The target, an MmcQ/YjbR family DNA-binding protein from an Actinomycetota bacterium: MVSWSEVEGIIATFRTCVPVAGDRREWCVNKKAIAWDRPLSQRDLKALGDQAPRGEVMAVHLPDVMIRDAWVQTVPGPCFVSPHFANYPAVLVDLEKADLQLVTELLNESYEYLLTR

The starting binder, a nanobody: QVQLVESGGGLVQAGGSLRLSCAVSGRDISNRPMGWFRQAPGKEREFVATISGSFGVTLYADSVKGRFTISRDTAKNMVFLQMNSLKIEDTALYYCAVSRALYLILSGPNDEYIYWGQGTQVTVSS

Modelled complex:
């Protein structure tokens, strides 16, 4: 289980990462979203059914869909995707199932990618 | 000095198997992305497989998915490529490489990989 305070703690180590003003947590690097609070929609809940996460969901921007799918295959409990996200290069993270090492590695991969773009 | 030494190549009939090994010295590969690449005569070097991070996230080129498996032994500082159901088009010089970055894009450009072995030849015959 990873809290939003722990997510913020990791993001605070990223010198060029800034919060985005709005109703929900979002951070960007070079004006591109790195991570955000992404609650499941009714469409997501219908598609995922009984296996839908019950807790907080974070989206993390990754370099491409192929890399996103590799993460989902490797860590299929905390990492997932929904039909709405199928073509978007981001992974959804169930923060209840995630651990700190997973969130740290995902955010660092996103940061390294976005820092050079 | 970082050195990468590939081994395990050879001549094999189509449908056969080989296991490539890459011994890395001079650098700990525990969390560092490692990759296998190959170059056939008259072709550009192409991505085959990568493994990275503490979770061992793997990525494969479409042409080898389901047939090849990348793995590593971080205690021995080694990376492996198990190649099954080999095809004639798998004939190439196979290289292992170490990525520049610690949290690298798994299928990124070849220039992210800065240390390369000399390669091991795999030849698949009919």
């Amino acid at each position: 289980m990873v809290s939003w305070s722990e997510v913020e703690g990791i993001i605070a180590t990223f010198r060029t990462c800034v919060p985005v003003a709005g109703d929900r947590r979002e951070w960007c690097v070079n004006k591109k979203a790195i991570a955000w609070d992404r609650p499941l929609s009714q469409r997501d809940l219908k598609a995922l059914g009984d296996q839908a996460p019950r807790g907080e969901v974070m989206a993390v921007h990754l370099p491409d869909v192929m890399i996103r799918d590799a993460w989902v295959q490797t860590v299929p409990g905390p990492c997932f995707v929904s039909p709405h996200f199928a073509n978007y290069p981001a992974v959804l993270v169930d923060l209840e199932k995630a651990d700190l090492q997973l969130v740290t590695e995902l955010l660092n991969e996103s940061y390294e990618y976005l820092l050079t773009r | 000095q970082v050195q990468l030494v590939e081994s395990g190549g050879g001549l094999v009939q189509a449908g056969g198997s080989l296991r490539l090994s890459c011994a890395v010295s001079g650098r700990d590969i525990s969390n560092r992305p490692m990759g296998w690449f190959r170059q056939a005569p008259g072709k550009e070097r192409e991505f085959v497989a990568t493994i990275s991070g503490s979770f061992g996230v793997t990525l494969y080129a479409d042409s080898v998915k389901g047939r090849f498996t990348i793995s590593r032994d971080t205690a021995k500082n080694m990376v492996f490529l198990q190649m099954n159901s080999l095809k004639i088009e798998d004939t190439a010089l196979y290289y292992c490489a170490v990525s520049r970055a610690l949290y690298l894009i798994l299928s990124g450009p070849n220039d992210e990989y800065i240390y390369w072995g000399q390669g091991t030849q795999v030849t698949v015959s009919s």

Both chains are numbered sequentially from their first residue, so the nanobody numbers follow no antibody scheme. Every structure and every binding outcome described here was computed; none was measured.

The site lies mostly on two helical stretches of the target. One offers a largely hydrophobic surface: M66, I67, A70 and W71, with T74 at its end. The other, from Q101 to Y113, is strongly acidic, with E105, E109 and E112 along it. Loop residues P63, D64, V75, D99 and R117 fill in the edges.

The starting nanobody met this surface with two loops. In CDR2, S54 hydrogen-bonded to target Q101 and E105, F55 lay against W71, V75, Q101, L102 and E105, V57 sat on A70, W71 and T74, and L59 covered M66. In CDR3, Y103 packed along E105, N108, E109 and E112, and its backbone hydrogen-bonded to E112.

## Step 1: Y103L and L104I

Two neighbouring CDR3 residues changed together. Y103 was the loop's main contact with the acidic helix, while L104 only grazed target E109 and E112. Engagement of the target by the Y103L/L104I variant was predicted to wane severely, and the starting design remained the current lead. Neither new side chain could be placed with confidence. Leucine lacks tyrosine's aromatic ring and hydroxyl, which may be part of the reason, but the pair cannot be separated.

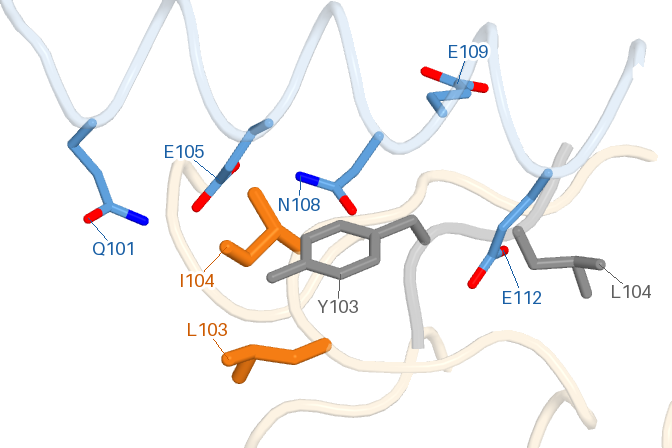
Y103L and L104I laid onto the earlier design's pose, near target Q101, E105, N108, E109 and E112, with the old side chains in gray, the new in orange and the target's residues in blue. In every panel, a dashed line is a polar contact in that particular model; the description keeps to bonds found in a majority of the models.

## Step 2: Y103N and I105K

Y103 was replaced again, this time by a small polar residue, along with I105, which made only slight contact with target I67 and E109. After Y103N and I105K, the predicted affinity for the target was lower, by a clear margin, and the lead stood. The model gave no reliable position for either new residue. Asparagine is much smaller than tyrosine and has no ring to lay along the helix, a plausible cause, though the lysine may have contributed.

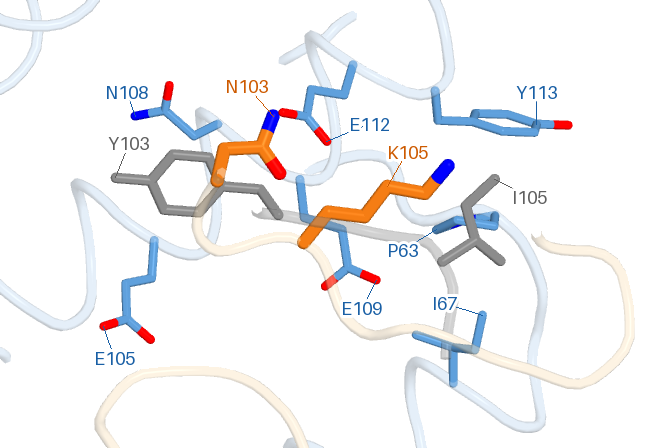
Y103N and I105K laid onto the earlier design's pose, with target P63, I67, E105, N108, E109, E112 and Y113.

## Step 3: I105V

Here I105 changed alone, losing a single methylene from its side chain. Binding of the target by this binder after I105V was predicted to deteriorate clearly, so isoleucine stayed. V105 held no steady contact with the target, although the binder's L106 now packed on target M66. The shorter side chain probably reached the surface less well.

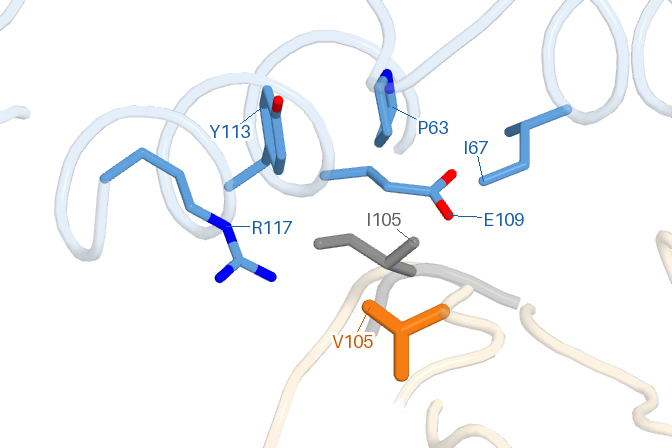
I105V, with target P63, I67, E109, Y113 and R117.

## Step 4: L59P

In CDR2, L59 covered target M66, and proline took its place. Once the L59P variant was adopted, the binder was expected to bind the target about as before; with no gain, the replacement was not carried forward. P59 still packed on M66 and added A70, while binder L106 also reached M66. Proline is itself nonpolar, which may be why this greasy patch tolerated it.

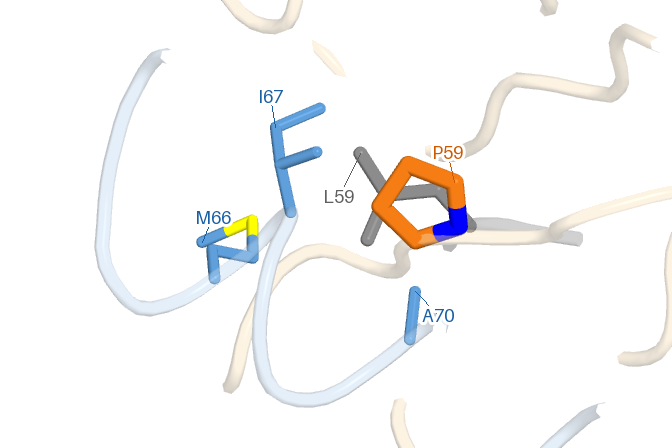
L59P, with target M66, I67 and A70.

## Step 5: S52R

S52, also in CDR2, had no steady contact with the target. The replacement put a long, positively charged side chain there. Engagement of the target by the S52R variant was predicted to intensify clearly, and this design became the current lead. R52 formed a salt bridge with target E109, and the binder's L104 now packed on E112. Opposite charges meeting on an acidic helix are the likely source of the gain.

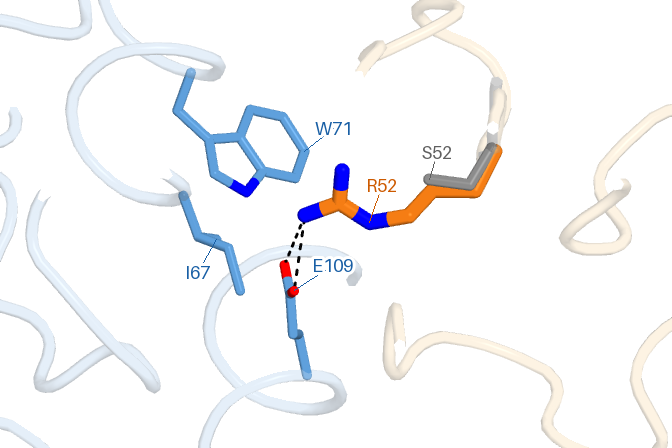
S52R, with target I67, W71 and E109.

## Step 6: R52K and F55Y

The new arginine was exchanged for lysine, and F55, which lay against target W71, V75, Q101, L102 and E105, became tyrosine. After R52K and F55Y, the predicted affinity for the target was much higher, and both were carried forward in a new lead. K52 kept the salt bridge with E109 and also packed on W71. Y55 kept all of phenylalanine's packing and added hydrogen bonds to D99 and to the backbone of target L102. Binder I105 now packed on I67. Tyrosine's hydroxyl, which phenylalanine lacks, probably helped, but the two replacements were not tested apart.

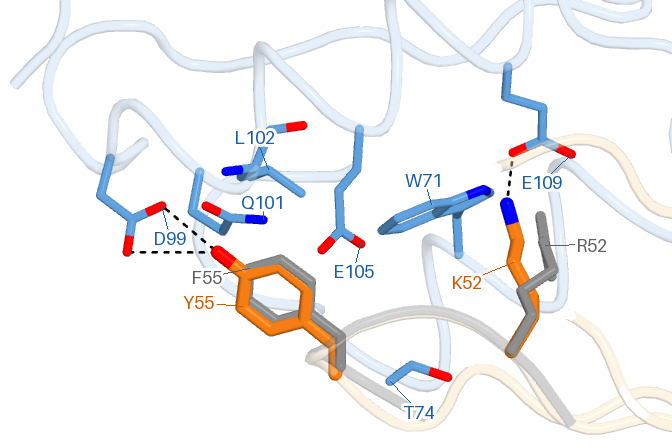
R52K and F55Y, with target W71, T74, D99, Q101, L102, E105 and E109.

## Step 7: S99N and I105V

S99 in CDR3 had no steady contact with the target; I105 now packed on target I67. Binding of the target by this binder after S99N and I105V was predicted to deteriorate greatly, and the lead was kept. N99 made no steady contact either, and V105 merely brushed R117. Loss of the isoleucine's hydrophobic contact fits the result, and the same valine had also cost binding when tried alone, but a share due to S99N cannot be excluded.

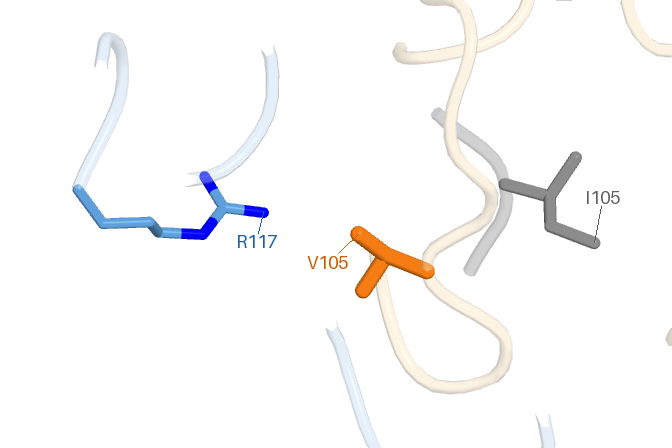
I105V, with the old binder laid onto the new pose, near target R117.

## Step 8: Y103K and I105V

This pair put a positive charge at position 103, facing the target's glutamates, and valine once more at 105. Y103 still packed along E105, N108, E109 and E112, and I105 on I67. Once Y103K and I105V were adopted, the binder was predicted to bind the target far more loosely; neither was kept. K103 had only a faint contact with E112, and V105 had none that was steady. Binder K52 lost W71, and binder L102 and L104 lost their backbone hydrogen bonds to E112. Charge apparently did not make up for the lost aromatic packing, though this pair alone cannot show it.

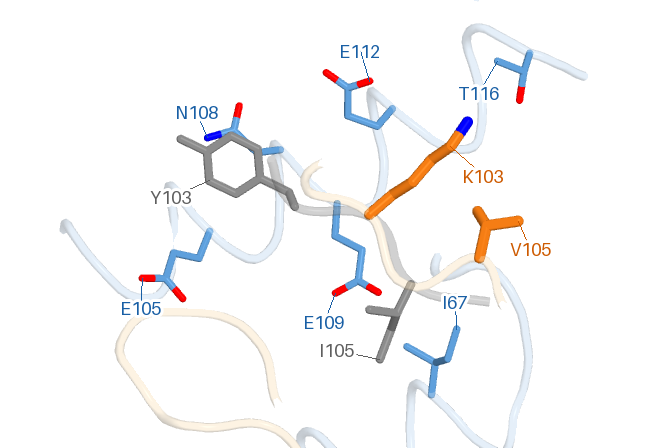
Y103K and I105V, with target I67, E105, N108, E109, E112 and T116.

## Step 9: Y103R

Arginine now replaced Y103 on its own, with the tyrosine's packing and backbone hydrogen bond at stake. Engagement of the target by the Y103R variant was predicted to wane severely, so the tyrosine stayed. R103 kept the backbone hydrogen bond to E112 but none of the packing. As in the previous step, binder K52 came away from W71, and the backbone hydrogen bonds from binder L102 and L104 were lost. The missing aromatic packing is again the likely cause.

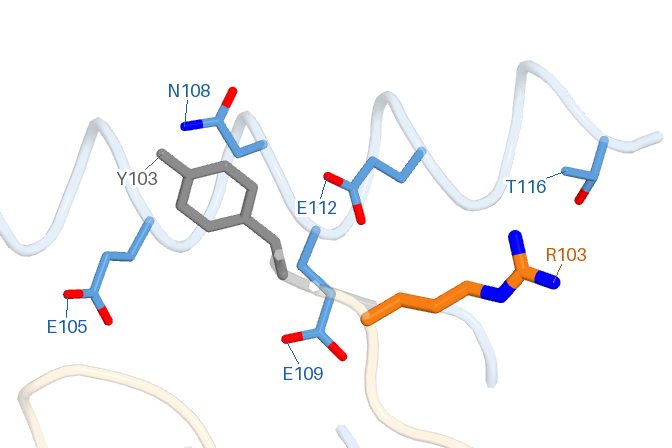
Y103R, with target E105, N108, E109, E112 and T116.

## Step 10: Y55H and A101R

Y55, with its broad packing and two hydrogen bonds, became histidine, while A101, which lightly touched target E112, became arginine. After Y55H and A101R, the predicted affinity for the target was much lower, and the lead did not change. R101 did form a salt bridge with E112, and binder S54 packed on Q101. But H55 kept only V75 and L102 of the target, and binder I105 lost I67. Histidine's smaller ring probably could not cover what tyrosine had covered, though the arginine's effect was not isolated.

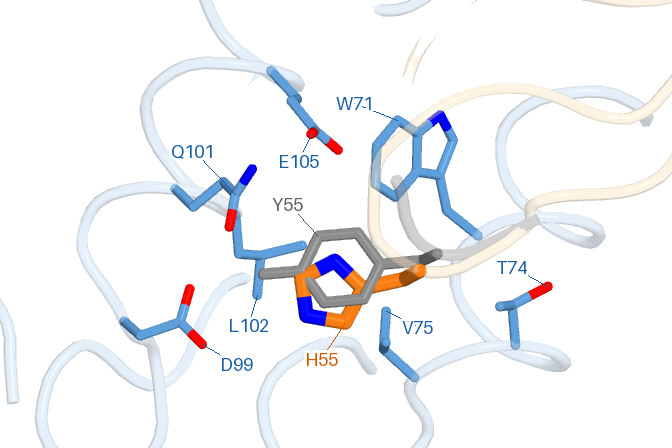
Y55H, with target W71, T74, V75, D99, Q101, L102 and E105.

## Step 11: Y103K

The lysine from step 8 was now tried alone in place of Y103. Binding of the target by this binder after Y103K was predicted to deteriorate greatly, and the replacement was dropped. K103 scarcely met E112. Binder L106 gained I67, but K52 lost W71 and the backbone hydrogen bonds from binder L102 and L104 disappeared. With I105 intact, the loss can be assigned to position 103, where a flexible charged chain seems a poor substitute for an aromatic ring.

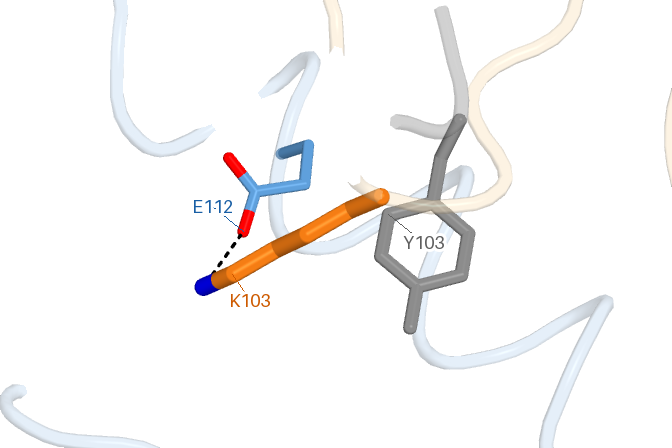
Y103K, with the old binder laid onto the new pose, near target E112.

## Step 12: V57I

V57 sat on target A70, W71 and T74, and isoleucine made it one methylene larger. Once the V57I variant was adopted, the binder was expected to bind the target about as before, and valine was retained. I57 touched the same three residues. Binder L59 gained I67, while K52 lost its packing on W71. The two side chains are similar in shape and polarity, which probably explains the small effect.

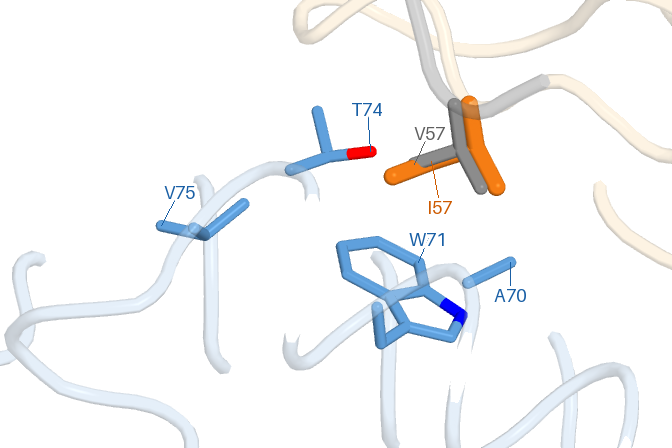
V57I, with target A70, W71, T74 and V75.

## Step 13: L102Y

L102 of the binder met the target through a backbone hydrogen bond to E112, and its side chain gave way to tyrosine. Engagement of the target by the L102Y variant was predicted to wane severely, so leucine remained. Y102 packed on E112, but the backbone hydrogen bond was gone. Around it, Y103 exchanged E105 for Y113, L59 exchanged M66 for I67, L104 gained I67, and K52 lost W71. The bulkier side chain probably shifted the loop.

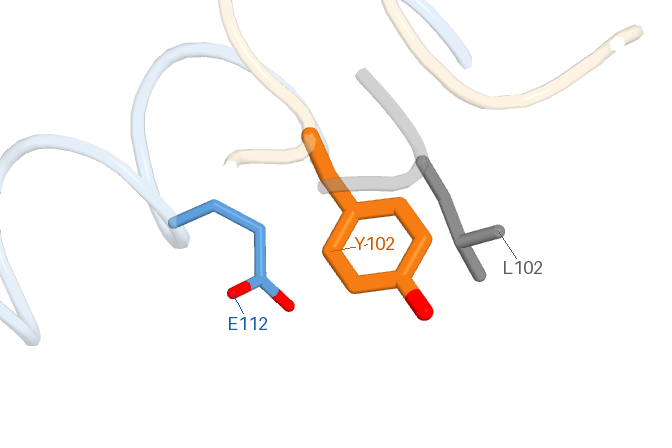
L102Y, with target E112.

## Step 14: L59W

Position 59 was revisited with a large aromatic in place of the leucine on target M66. After L59W, the predicted affinity for the target was clearly lower, and the lead held. W59 packed on M66 and also on I67, so the contacts do not explain the loss.

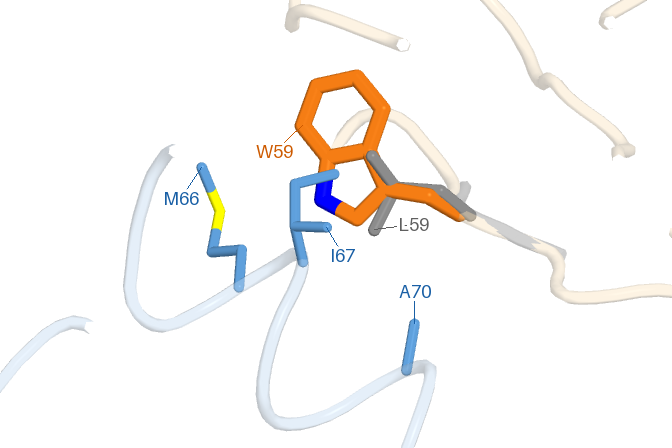
L59W, with target M66, I67 and A70.

## Step 15: S54A

S54 made two hydrogen bonds to target E105, one through its side chain and one through its backbone. Alanine could keep only the second. Binding of the target by this binder after S54A was predicted to remain comparable, and serine was kept. A54 retained the backbone hydrogen bond and packed on Q101, which may have offset the loss of the hydroxyl.

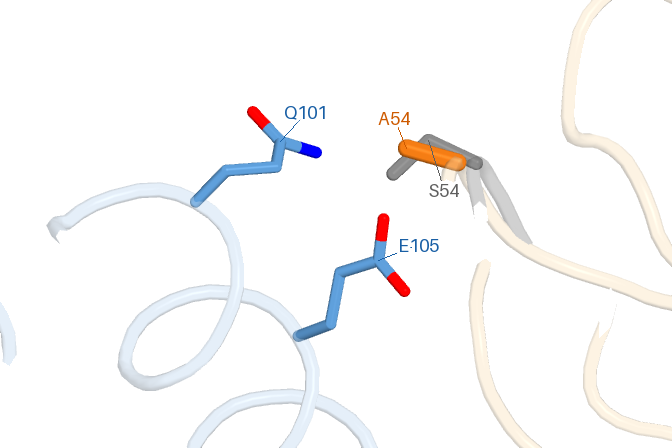
S54A, with target Q101 and E105.

## Step 16: Y55P and L102P

Proline went in at two positions at once: at Y55, with its packing and hydrogen bonds, and at binder L102, with its backbone hydrogen bond to E112. Once Y55P and L102P were adopted, the binder was predicted to bind the target far more loosely, and both were discarded. Neither proline could be placed reliably. Proline has no ring hydroxyl and no backbone NH, so both positions may have suffered, but their shares are unknown.

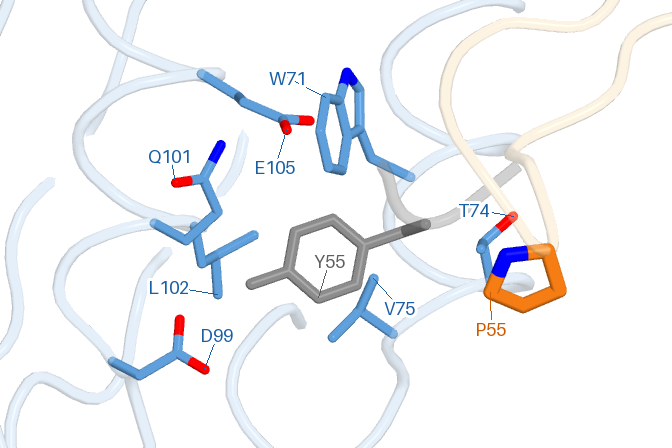
Y55P laid onto the earlier design's pose, with target W71, T74, V75, D99, Q101, L102 and E105.

## Step 17: K52R and A101S

K52, which packed on target W71 and bridged to E109, went back to arginine, and A101, lightly touching E112, became serine. Engagement of the target by the K52R/A101S variant was predicted to wane clearly, and the lead was left as it was. R52 kept the salt bridge but not W71. S101 gained a hydrogen bond to E112, while binder L102 lost its own. Since the positive charge was preserved, charge alone does not account for the drop, and the pair leaves its source open.

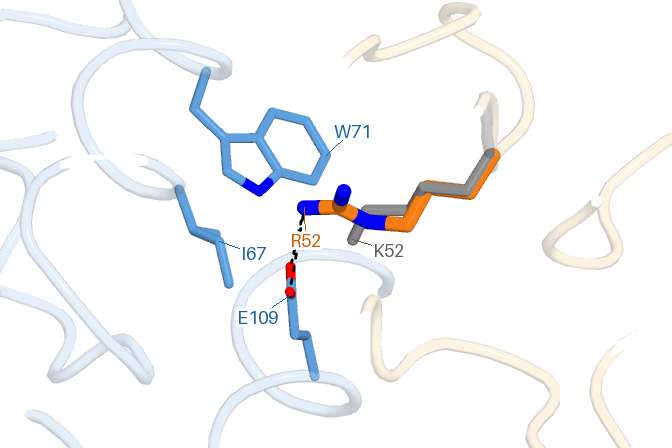
K52R, with target I67, W71 and E109.

## The best design and what the target wants

The best design was the one reached at step 6, which differs from the starting nanobody by S52K and F55Y and is predicted to bind much more strongly: QVQLVESGGGLVQAGGSLRLSCAVSGRDISNRPMGWFRQAPGKEREFVATIKGSYGVTLYADSVKGRFTISRDTAKNMVFLQMNSLKIEDTALYYCAVSRALYLILSGPNDEYIYWGQGTQVTVSS

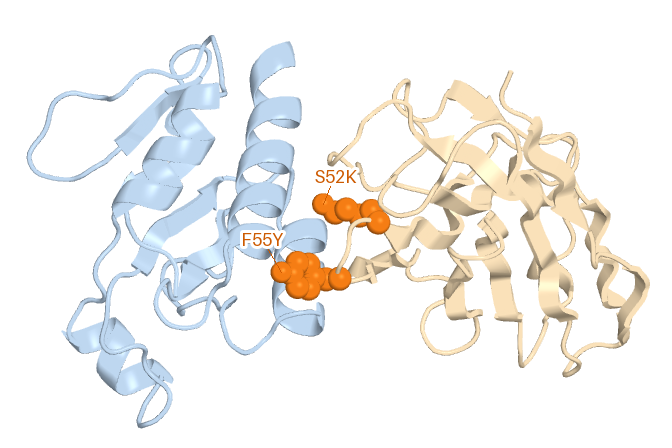
The whole final complex, with the target in pale blue, the binder in pale orange and the side chains that differ from the start as orange spheres.

The predictions favor a binder that pairs aromatic and hydrophobic packing with one well-placed positive charge. On the binder, position 103 carries much of the interface and wants tyrosine: lysine and arginine each failed badly there alone, despite the acidic surroundings, and leucine and asparagine also lost in pairs. Position 55 appears to want tyrosine too, for its packing on W71 and its hydrogen bonds near D99, although every replacement there came with another.

Position 52 wants a positive charge facing E109. Arginine clearly beat serine; lysine is in the best design, but its advantage over arginine was never isolated. Position 105 favors isoleucine, since even valine cost binding. Position 102 favors leucine over tyrosine, and its backbone hydrogen bond to E112 seems worth protecting.

Other positions are more forgiving. Position 57 accepts valine or isoleucine against A70, W71 and T74. Position 59 accepts leucine or proline over M66, but not tryptophan. Position 54 accepts serine or alanine, both of which keep the backbone hydrogen bond to E105.

What to avoid, then, is trading the tyrosine at 103 for charge, trimming the isoleucine at 105, or adding bulk at 59 or 102. A new contact, even a salt bridge, is no guarantee of a better predicted binder if established packing is lost along with it.